Mutations in a minibinder directed at a putative addiction module antidote protein from Moraxella

A phenylalanine in a loop near the target's N terminus was the most distinctive residue of the site, with hydrophobic binder side chains gathered around its ring. The target was a putative addiction module antidote protein from Moraxella, and the binder was a 93-residue minibinder. All structures and outcomes described here were computed predictions, and none was measured in an experiment.

Target sequence: MKTPTEFNVFDYFDTDDEILDYLNDCYNDADERLFVSAIGHLMKKKGVAEVSRLTGLNRESLYKTINGTTSPSWDTMMRILKALDIGFTIKFNQHDACHAYNA

Starting binder sequence: EIEEEISITESNGEITLMRITSSSGNTIELIVRDGELILRISRGDDEDEYWISFGSGYYDEINEENISRFFKRIKRFLRRLANVFKKILRRLQ

Structure prediction before any mutation:
């Protein structure tokens, strides 16, 4: 019996669309922890040292944030996403619904 | 042919959340052991295990009391993961 190692789903994706579909599934889940975990696995695949260099966050801070020891601040998450070349666009989920709320 | 099962199944003292089986008998299983998620890949006599982190510091220990709630929260994600597991099995033949 071998000692378990960590599974990284991104080792098995062959296209950017597979990566993006997975990330979007995690992001759209009600549990934000799935998305943070997915970003953590992608960061490990790119290289934690490289993300540390690009974000200015030390390696220990990166591991604590994405392993769930602390909730990431928006500033921290946005720095990590930028280092991974990930962006997003704000949209309403229901295109035909009226979103001009009574306020 | 590849057979998949995504459900809470107890067998041999283990709780299995997903089992993917090829016609050759190779399997990939997602199991709960000691409050952790384990991916088990079986090929004949060979067996490899990987632990899976969903930000383990976010989740309390997965146990009998919360396993059904946990499963419901991630069931759609598990279906996407099943496609990855099928891809792995096809590579193993």
């Amino acid at each position: 019996m071998k000692t378990p190692t960590e599974f990284n789903v991104f080792d098995y994706f062959d296209t950017d669309d597979e990566i993006l579909d997975y990330l979007n599934d995690c992001y759209n889940d009600a549990d934000e922890r799935l998305f943070v975990s997915a970003i953590g696995h992608l960061m490990k695949k790119k290289g934690v040292a490289e993300v540390s260099r690009l974000t200015g966050l030390n390696r220990e801070s990166l591991y604590k944030t994405i392993n769930g020891t602390t909730s990431p601040s928006w500033d921290t998450m946005m720095r990590i996403l930028k280092a991974l070349d990930i962006g997003f666009t704000i949209k309403f989920n229901q295109h035909d619904a009226c979103h001009a709320y009574n306020a | 042919e590849i057979e998949e099962e995504i459900s809470i199944t107890e067998s041999n003292g283990e709780i299995t959340l997903m089992r993917i089986t090829s016609s050759s008998g190779n399997t990939i299983e997602l199991i709960v052991r000691d409050g952790e998620l384990i991916l088990r890949i079986s090929r004949g006599d060979d067996e490899d295990e990987y632990w899976i982190s969903f930000g383990s510091g976010y989740y309390d220990e997965i146990n009998e009391e919360n396993i059904s709630r946990f499963f419901k929260r991630i069931k759609r994600f598990l279906r996407r993961l099943a496609n990855v597991f099928k891809k792995i099995l096809r590579r193993l033949q």

In the starting complex, the binder's sixth strand paired with the backbone of target Thr5 and Phe7. Its second helix laid hydrophobic side chains against the target and reached acidic residues with arginines and a lysine. Each mutant was made from, and compared with, the best design so far, termed the incumbent. Mutations were carried forward only when a mutant became the incumbent.

The first mutant had valine in place of binder Arg33, a residue of the fourth strand with no persistent target contact. It ranked about level with the starting design, which remained the incumbent. The valine did not engage the target either, suggesting that this position lay outside the interface.

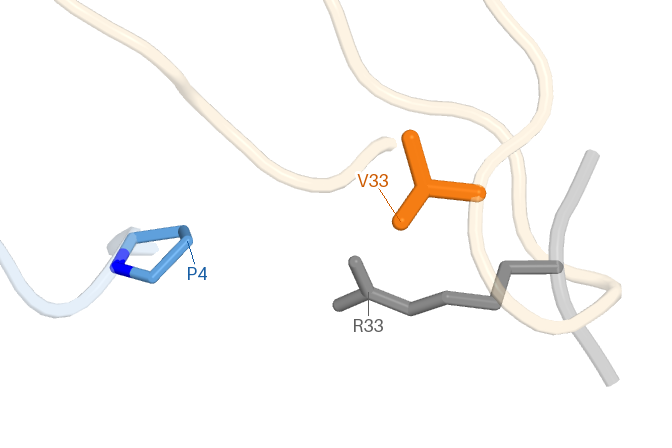
Valine in place of binder Arg33 is shown with target Pro4, with the old side chain gray, the new one orange and the target blue. Each close-up shows one of several predicted models, with close polar atoms joined by dashes; the text counts only contacts that most of the models share.

Leucine in place of Phe54 was combined with glutamate in place of Ser56. Phe54, in a binder loop, had rested on target Leu34, and Ser56, in the first helix, had grazed target Asn67. The mutant scored above the starting design and became the incumbent. Leu54 only brushed target Ser37, but Glu56 lay against target Asn67, and their backbones formed a hydrogen bond. Binder Phe77 also reached target Leu34, and binder Arg80 bonded to the backbone of target Asp25. Closer seating may have explained the gain, although neither mutation was tested alone.

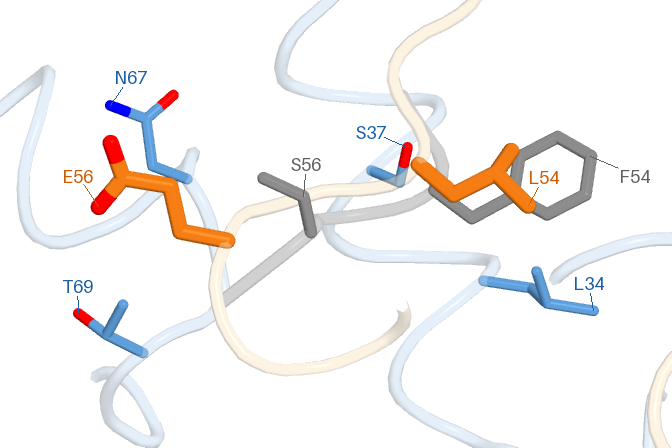
Leucine in place of Phe54 and glutamate in place of Ser56 are shown with target Leu34, Ser37, Asn67 and Thr69.

The next mutant carried proline in place of Asp48 and alanine in place of Val84. Asp48, in the sixth strand, had formed a salt bridge with target Lys2, while Val84, in the second helix, had contacted target Val9 and Phe13. By the model, this mutant was far less likely to bind. It could not be placed reliably on the target. Proline may have distorted the strand and alanine may have left a cavity, but the effects were not separable.

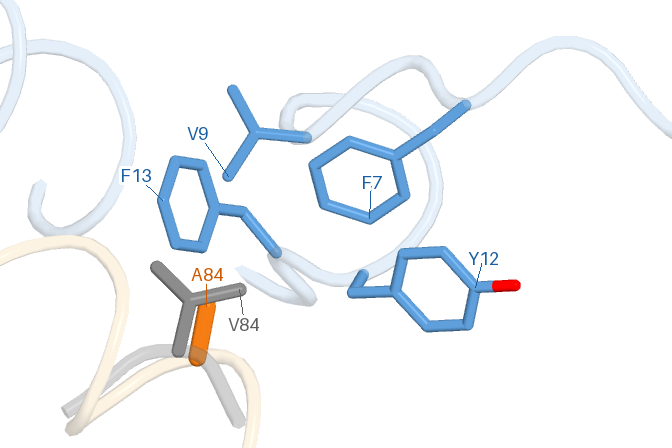
Alanine in place of Val84 is shown with target Phe7, Val9, Tyr12 and Phe13.

Valine was introduced in place of Lys87, a second-helix residue that had made salt bridges with target Asp14 and Glu18. The mutant ranked worse than the incumbent. Val87 made only a glancing contact with target Tyr12, and the loss of charge pairing at this acidic patch was the likely cause.

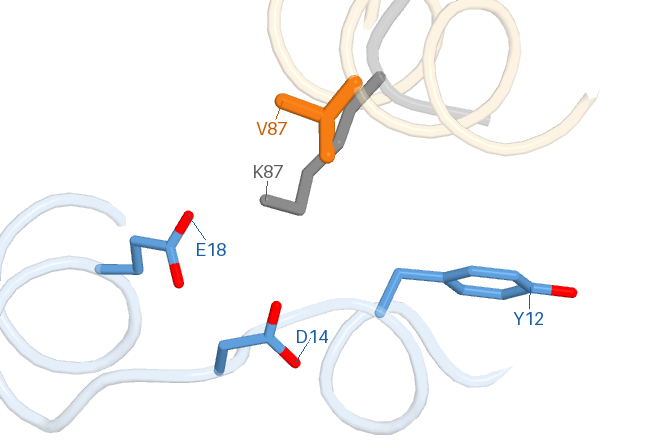
Valine in place of Lys87 is shown with target Tyr12, Asp14 and Glu18.

In the same helix, methionine in place of Phe77 accompanied arginine in place of Lys87. The phenylalanine had leaned on target Leu34, and the lysine had bridged target Asp14 and Glu18. This combination was inferior by the score. Met77 still touched Leu34, but Arg87 paired with Glu18 alone. Binder Arg91 lost contact with target Tyr12, while the backbone of binder Gly57 gained a hydrogen bond to target Arg33. Positive charge alone may not have reproduced the fit of lysine, although the methionine could also have been responsible.

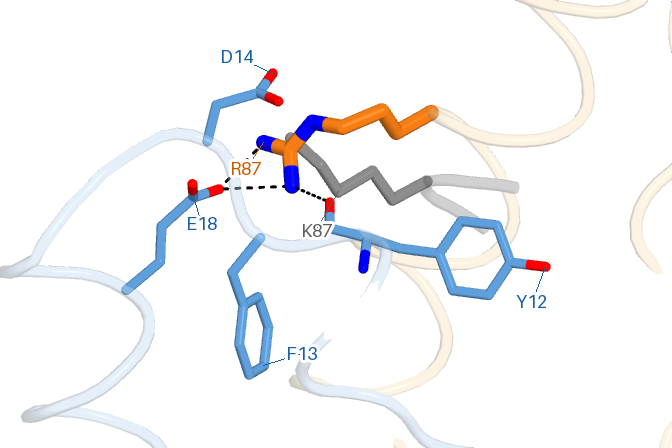
Arginine in place of Lys87 is shown with target Tyr12, Phe13, Asp14 and Glu18.

Another mutant had aspartate in place of Trp51 and serine in place of Lys87. Trp51, in the sixth strand, had covered target Pro4, Thr5 and Glu6 and made the backbone bonds to target Thr5 and Phe7. Lys87 had engaged target Asp14 and Glu18. The mutant scored far below the incumbent, and no dependable complex emerged. Removing a broad aromatic surface along with the salt bridges probably weakened separate parts of the predicted interface at once.

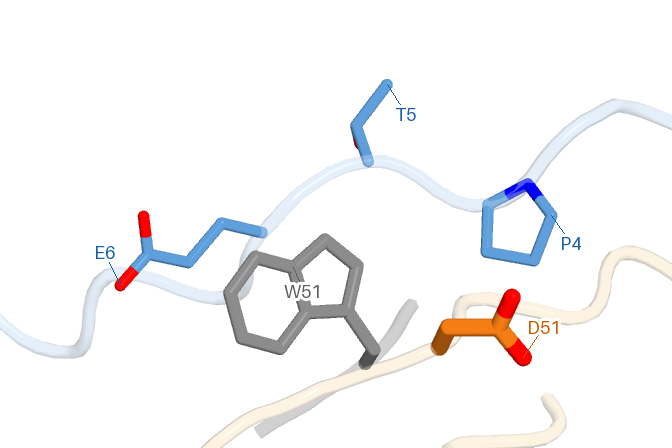
Aspartate in place of Trp51 is overlaid on the earlier design's pose, with target Pro4, Thr5 and Glu6.

Prolines were introduced in place of Val84 and Ile88 in the second helix. Val84 had touched target Val9 and Phe13, and Ile88 had touched target Phe7 and Tyr12. The result ranked far worse. Its position on the target was uncertain, so no new contacts could be assigned. Proline lacks the amide hydrogen needed for helical hydrogen bonding, and prolines one turn apart probably disrupted the helix.

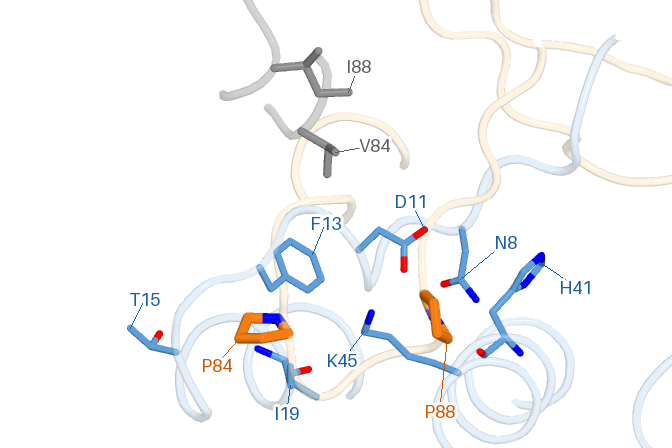
Prolines in place of Val84 and Ile88 are overlaid on the earlier design's pose, with target residues including Asn8, Asp11 and Phe13.

Valine was then tested in place of Leu54, the loop residue that had lightly touched target Ser37. The model rated this mutant less likely to bind. Val54 made the same marginal contact, so the contacts did not explain the decline.

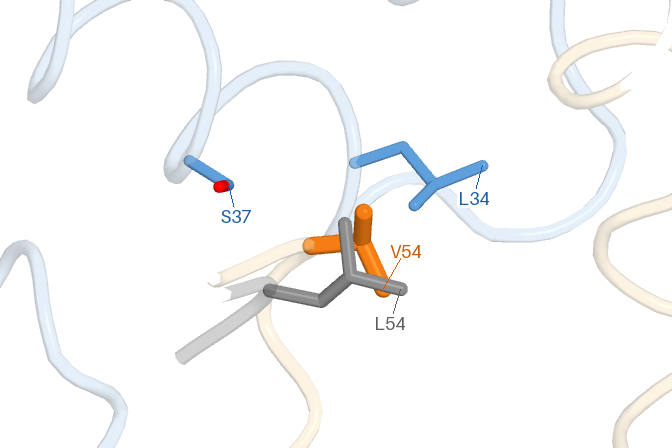
Valine in place of Leu54 is shown with target Leu34 and Ser37.

The first helix received alanine in place of Tyr58, which had hydrogen-bonded to target Asp31 and lain against both that residue and target Arg33. The mutant scored below the incumbent. Ala58 kept only the Arg33 contact, and binder Arg80 lost its bond to the backbone of target Asp25. The reach of the ring and its hydroxyl group therefore appeared to be useful.

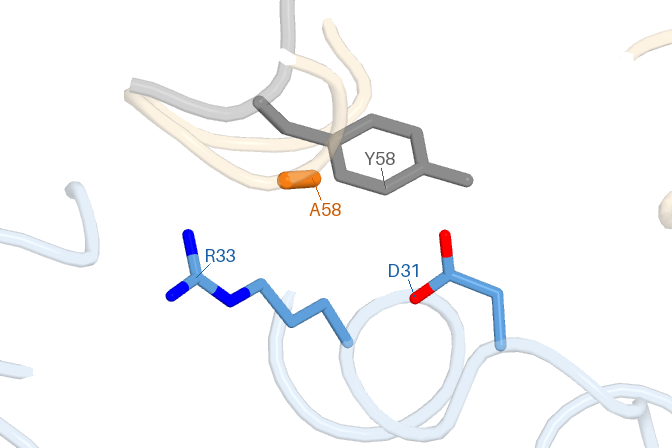
Alanine in place of Tyr58 is shown with target Asp31 and Arg33.

Leucine was introduced in place of Val84, which had sat against target Val9 and Phe13. By the score, the mutant was inferior. Leu84 kept those contacts and added target Phe7 and Tyr12, but binder Phe85 lost contact with Phe7, and binder Arg80 lost its bond to the target Asp25 backbone. The larger side chain may have crowded its neighbor and nudged the helix out of position.

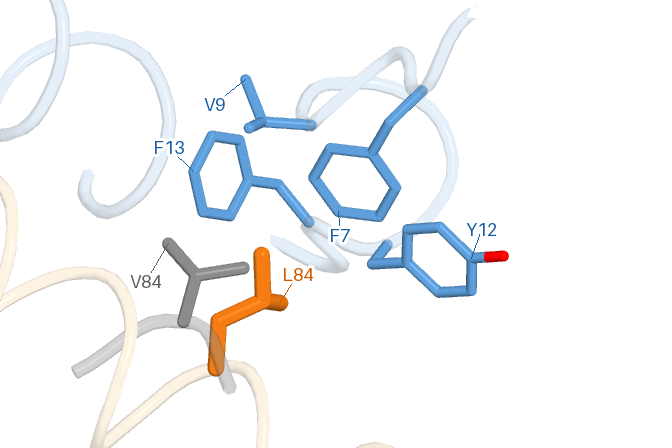
Leucine in place of Val84 is shown with target Phe7, Val9, Tyr12 and Phe13.

The following mutant had tyrosine in place of Ile74, a second-helix residue without a sustained target contact. It was more likely to bind, by the model, and became the incumbent. Tyr74 hydrogen-bonded to target Asp31 and nestled against that residue and target Leu34, while binder Tyr58 gave up its Asp31 contacts. Tyrosine plausibly suited this mixed surface by offering a ring to the leucine and a hydroxyl to the aspartate.

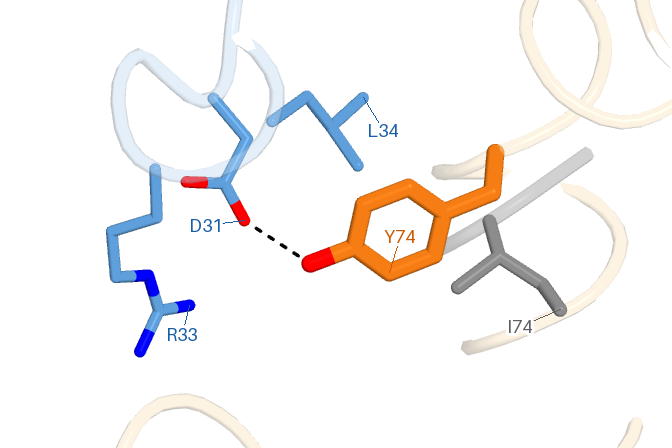
Tyrosine in place of Ile74 is shown with target Asp31, Arg33 and Leu34.

Methionine in place of Leu39 was paired with isoleucine in place of Arg76. Leu39, in the fifth strand, had contacted target Phe7, and Arg76, in the second helix, had skimmed target Asp25, Asn28 and Asp29. The pair ranked worse. Met39 retained Phe7 and Ile76 rested on Asp25, but binder Phe85 and Ile88 both withdrew from Phe7. Looser packing around that ring was one possible cause, and a nonpolar residue facing acidic ones was another.

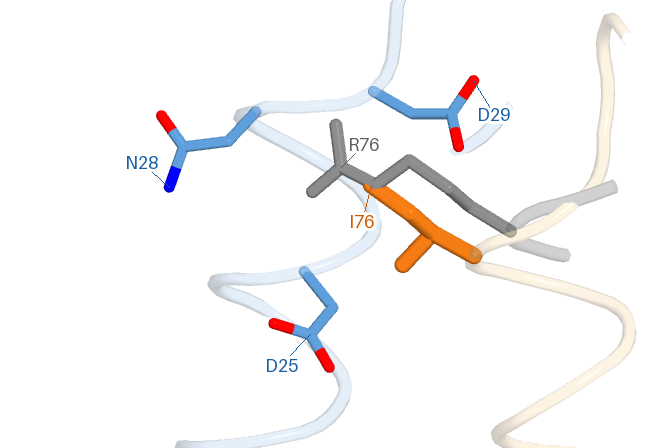
Isoleucine in place of Arg76 is shown with target Asp25, Asn28 and Asp29.

Glutamate in place of Trp51 came with valine in place of Ser53. Trp51 had lain along target Pro4, Thr5 and Glu6 and bonded to the target backbone at Pro4, Thr5 and Phe7. Ser53, in the adjoining loop, had made faint contact with target Glu6, Ser37 and His41. The mutant was far inferior by the score and had no well-defined binding arrangement. Exchanging the indole for a negative charge near target Glu6 was a plausible cause, though this mutant did not isolate it.

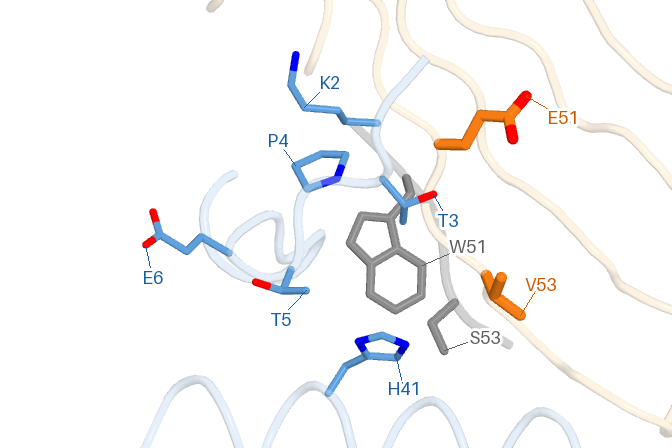
Glutamate in place of Trp51 and valine in place of Ser53 are shown with target Lys2 through Glu6 and His41.

A further mutant carried asparagine in place of Trp51 and arginine in place of Tyr74. The tryptophan had held the target segment from Pro4 to Phe7, and the tyrosine had engaged target Asp31 and Leu34. It ranked far worse than the incumbent. Asn51 kept only the backbone pairing with Phe7. Arg74 formed a salt bridge with Asp31 and touched Leu34, but came close to the like charge of target Arg33. Lost strand contacts and electrostatic repulsion may both have contributed.

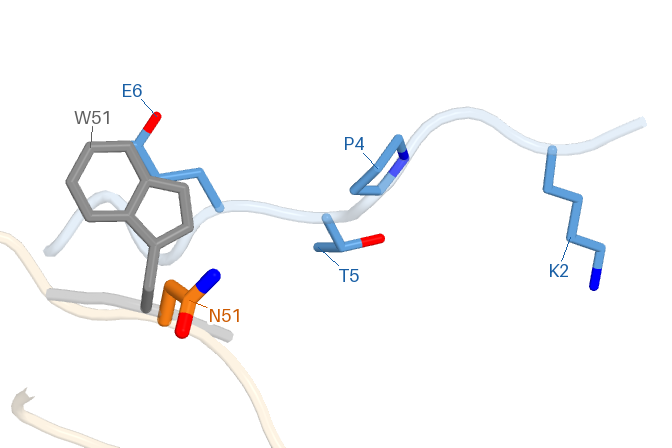
Asparagine in place of Trp51 is shown with target Lys2, Pro4, Thr5 and Glu6.

Phenylalanine was tested in place of Lys87, which in this incumbent had touched target Tyr12 as well as bridging target Asp14 and Glu18. The model judged the mutant far less likely to bind. Phe87 lay against target Phe13 and Glu18, binder Val84 moved from Phe13 to target Tyr22, and binder Phe85 left target Phe7. The bulky ring seemed to add disturbed packing to the cost of the missing salt bridges.

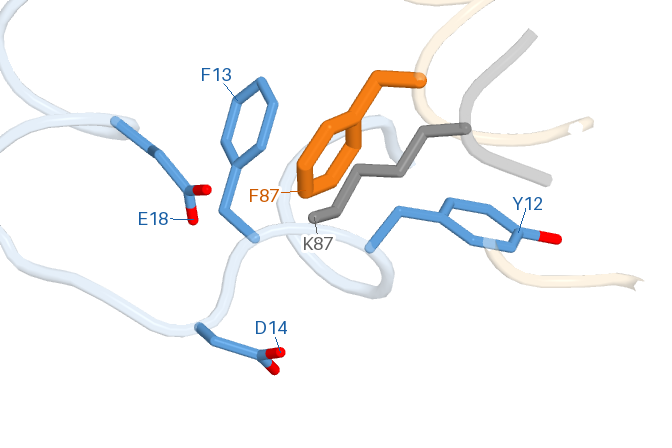
Phenylalanine in place of Lys87 is shown with target Tyr12, Phe13, Asp14 and Glu18.

The first helix next received asparagine in place of Tyr58 and glutamate in place of Tyr59. Tyr58 had rested on target Arg33, and Tyr59 had just reached target Asp31 and Arg33. This mutant scored below the incumbent. Asn58 scarcely touched Arg33, and Glu59 found no lasting partner. Reduced packing on the arginine was a likely factor, although the glutamate's share was unknown.

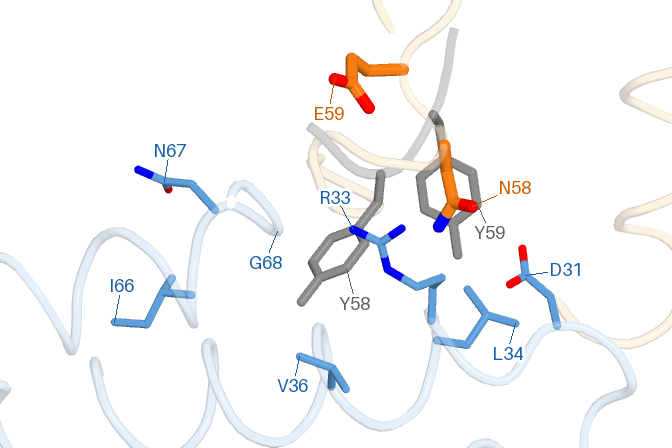
Asparagine in place of Tyr58 and glutamate in place of Tyr59 are shown with target residues including Asp31, Arg33, Leu34 and Asn67.

Phenylalanine in place of Tyr58 was combined with isoleucine in place of Phe77. The original residues had contacted target Arg33 and Leu34, respectively. The combination ranked worse. Phe58 turned to target Leu34, Ile77 met target Tyr22, and binder Arg80 no longer lay against target Asp25. Hydrophobic character alone apparently did not preserve the fit, but neither mutation could be singled out.

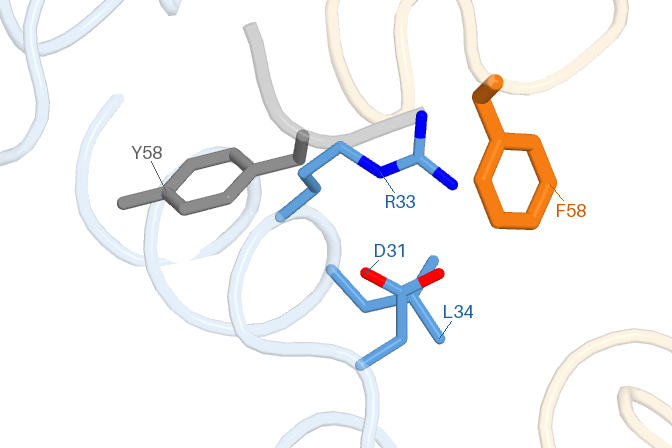
Phenylalanine in place of Tyr58 is shown with target Asp31, Arg33 and Leu34, with the old binder overlaid on the new pose.

The same positions then took serine in place of Tyr58 and aspartate in place of Phe77, replacing the rings that had met target Arg33 and Leu34. The mutant was inferior by the score. Neither new residue held a target contact, and the binder shifted. Its Ile41 and Tyr50 reached target Tyr12, while its Tyr74 left target Asp31. The rings together had probably steadied this side of the interface.

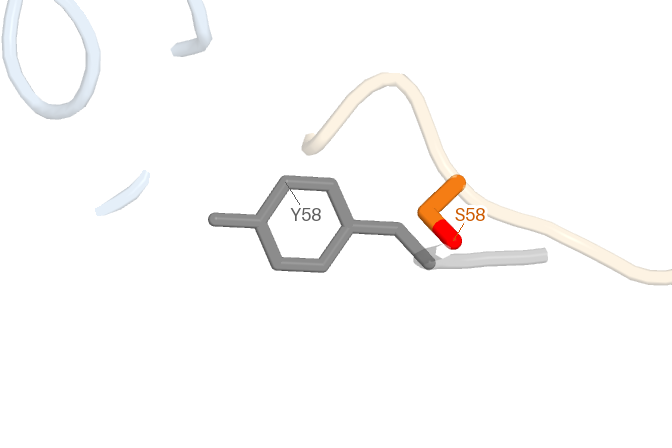
Serine in place of Tyr58 is shown with the old binder overlaid on the new pose and no target residue near enough to draw.

Valines were introduced in place of Ser53 and Ile88. The serine had grazed target Glu6, Ser37 and His41, and the isoleucine had contacted target Phe7 and Tyr12. The mutant scored above the incumbent and replaced it. Val88 preserved the isoleucine's contacts, while Val53 took over the Glu6 contact from binder Trp51 and bonded through its backbone to His41. New hydrogen bonds also joined binder Leu54, Glu56 and Gly57 to target Ser37, Thr69 and Arg33, respectively. A better-seated loop may have produced the gain, though the mutations were not separated. The result also suggested that Glu51 had been the main liability in the earlier mutant containing Val53.

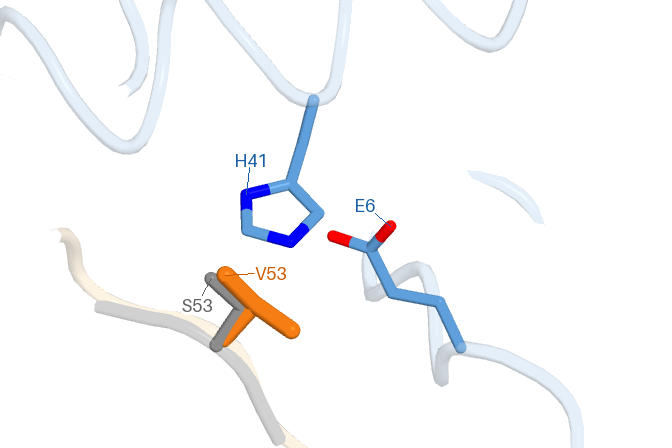
Valine in place of Ser53 is shown with target Glu6 and His41.

This mutant was the best design overall, differing from the start by Val53, Leu54, Glu56, Tyr74 and Val88. It ranked far better than the starting design, and its interface was predicted with confidence.

Final binder sequence: EIEEEISITESNGEITLMRITSSSGNTIELIVRDGELILRISRGDDEDEYWIVLGEGYYDEINEENISRFFKRYKRFLRRLANVFKKVLRRLQ

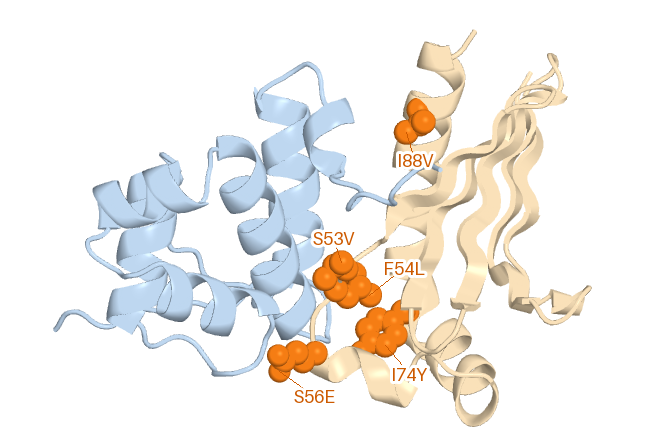
The final complex is shown with the target pale blue, the binder pale orange and side chains that differ from the start as orange spheres.

Taken together, the predictions favored a binder that enclosed target Phe7 with hydrophobic side chains, here Leu39, Tyr50, Ile52, Val84, Phe85 and Val88, and paired a strand bearing Trp51 with the target's N-terminal loop. Size mattered, with valine preferred over leucine at binder position 84. Target Asp14 and Glu18 were best served by lysine at binder position 87, with binder Arg91 also reaching Asp14. The target surface around Asp31, Arg33 and Leu34 favored the binder's aromatic Tyr58, Tyr74 and Phe77, although Phe77 was changed only in combinations. Binder Val53, Leu54 and Glu56 accompanied added backbone hydrogen bonding in and just beyond the loop. The predictions disfavored uncharged residues at binder position 87, valine at 54 and small side chains at 58. On the evidence of paired mutations, they also disfavored acidic or small polar residues at binder position 51 and prolines in the contacting strand or helix.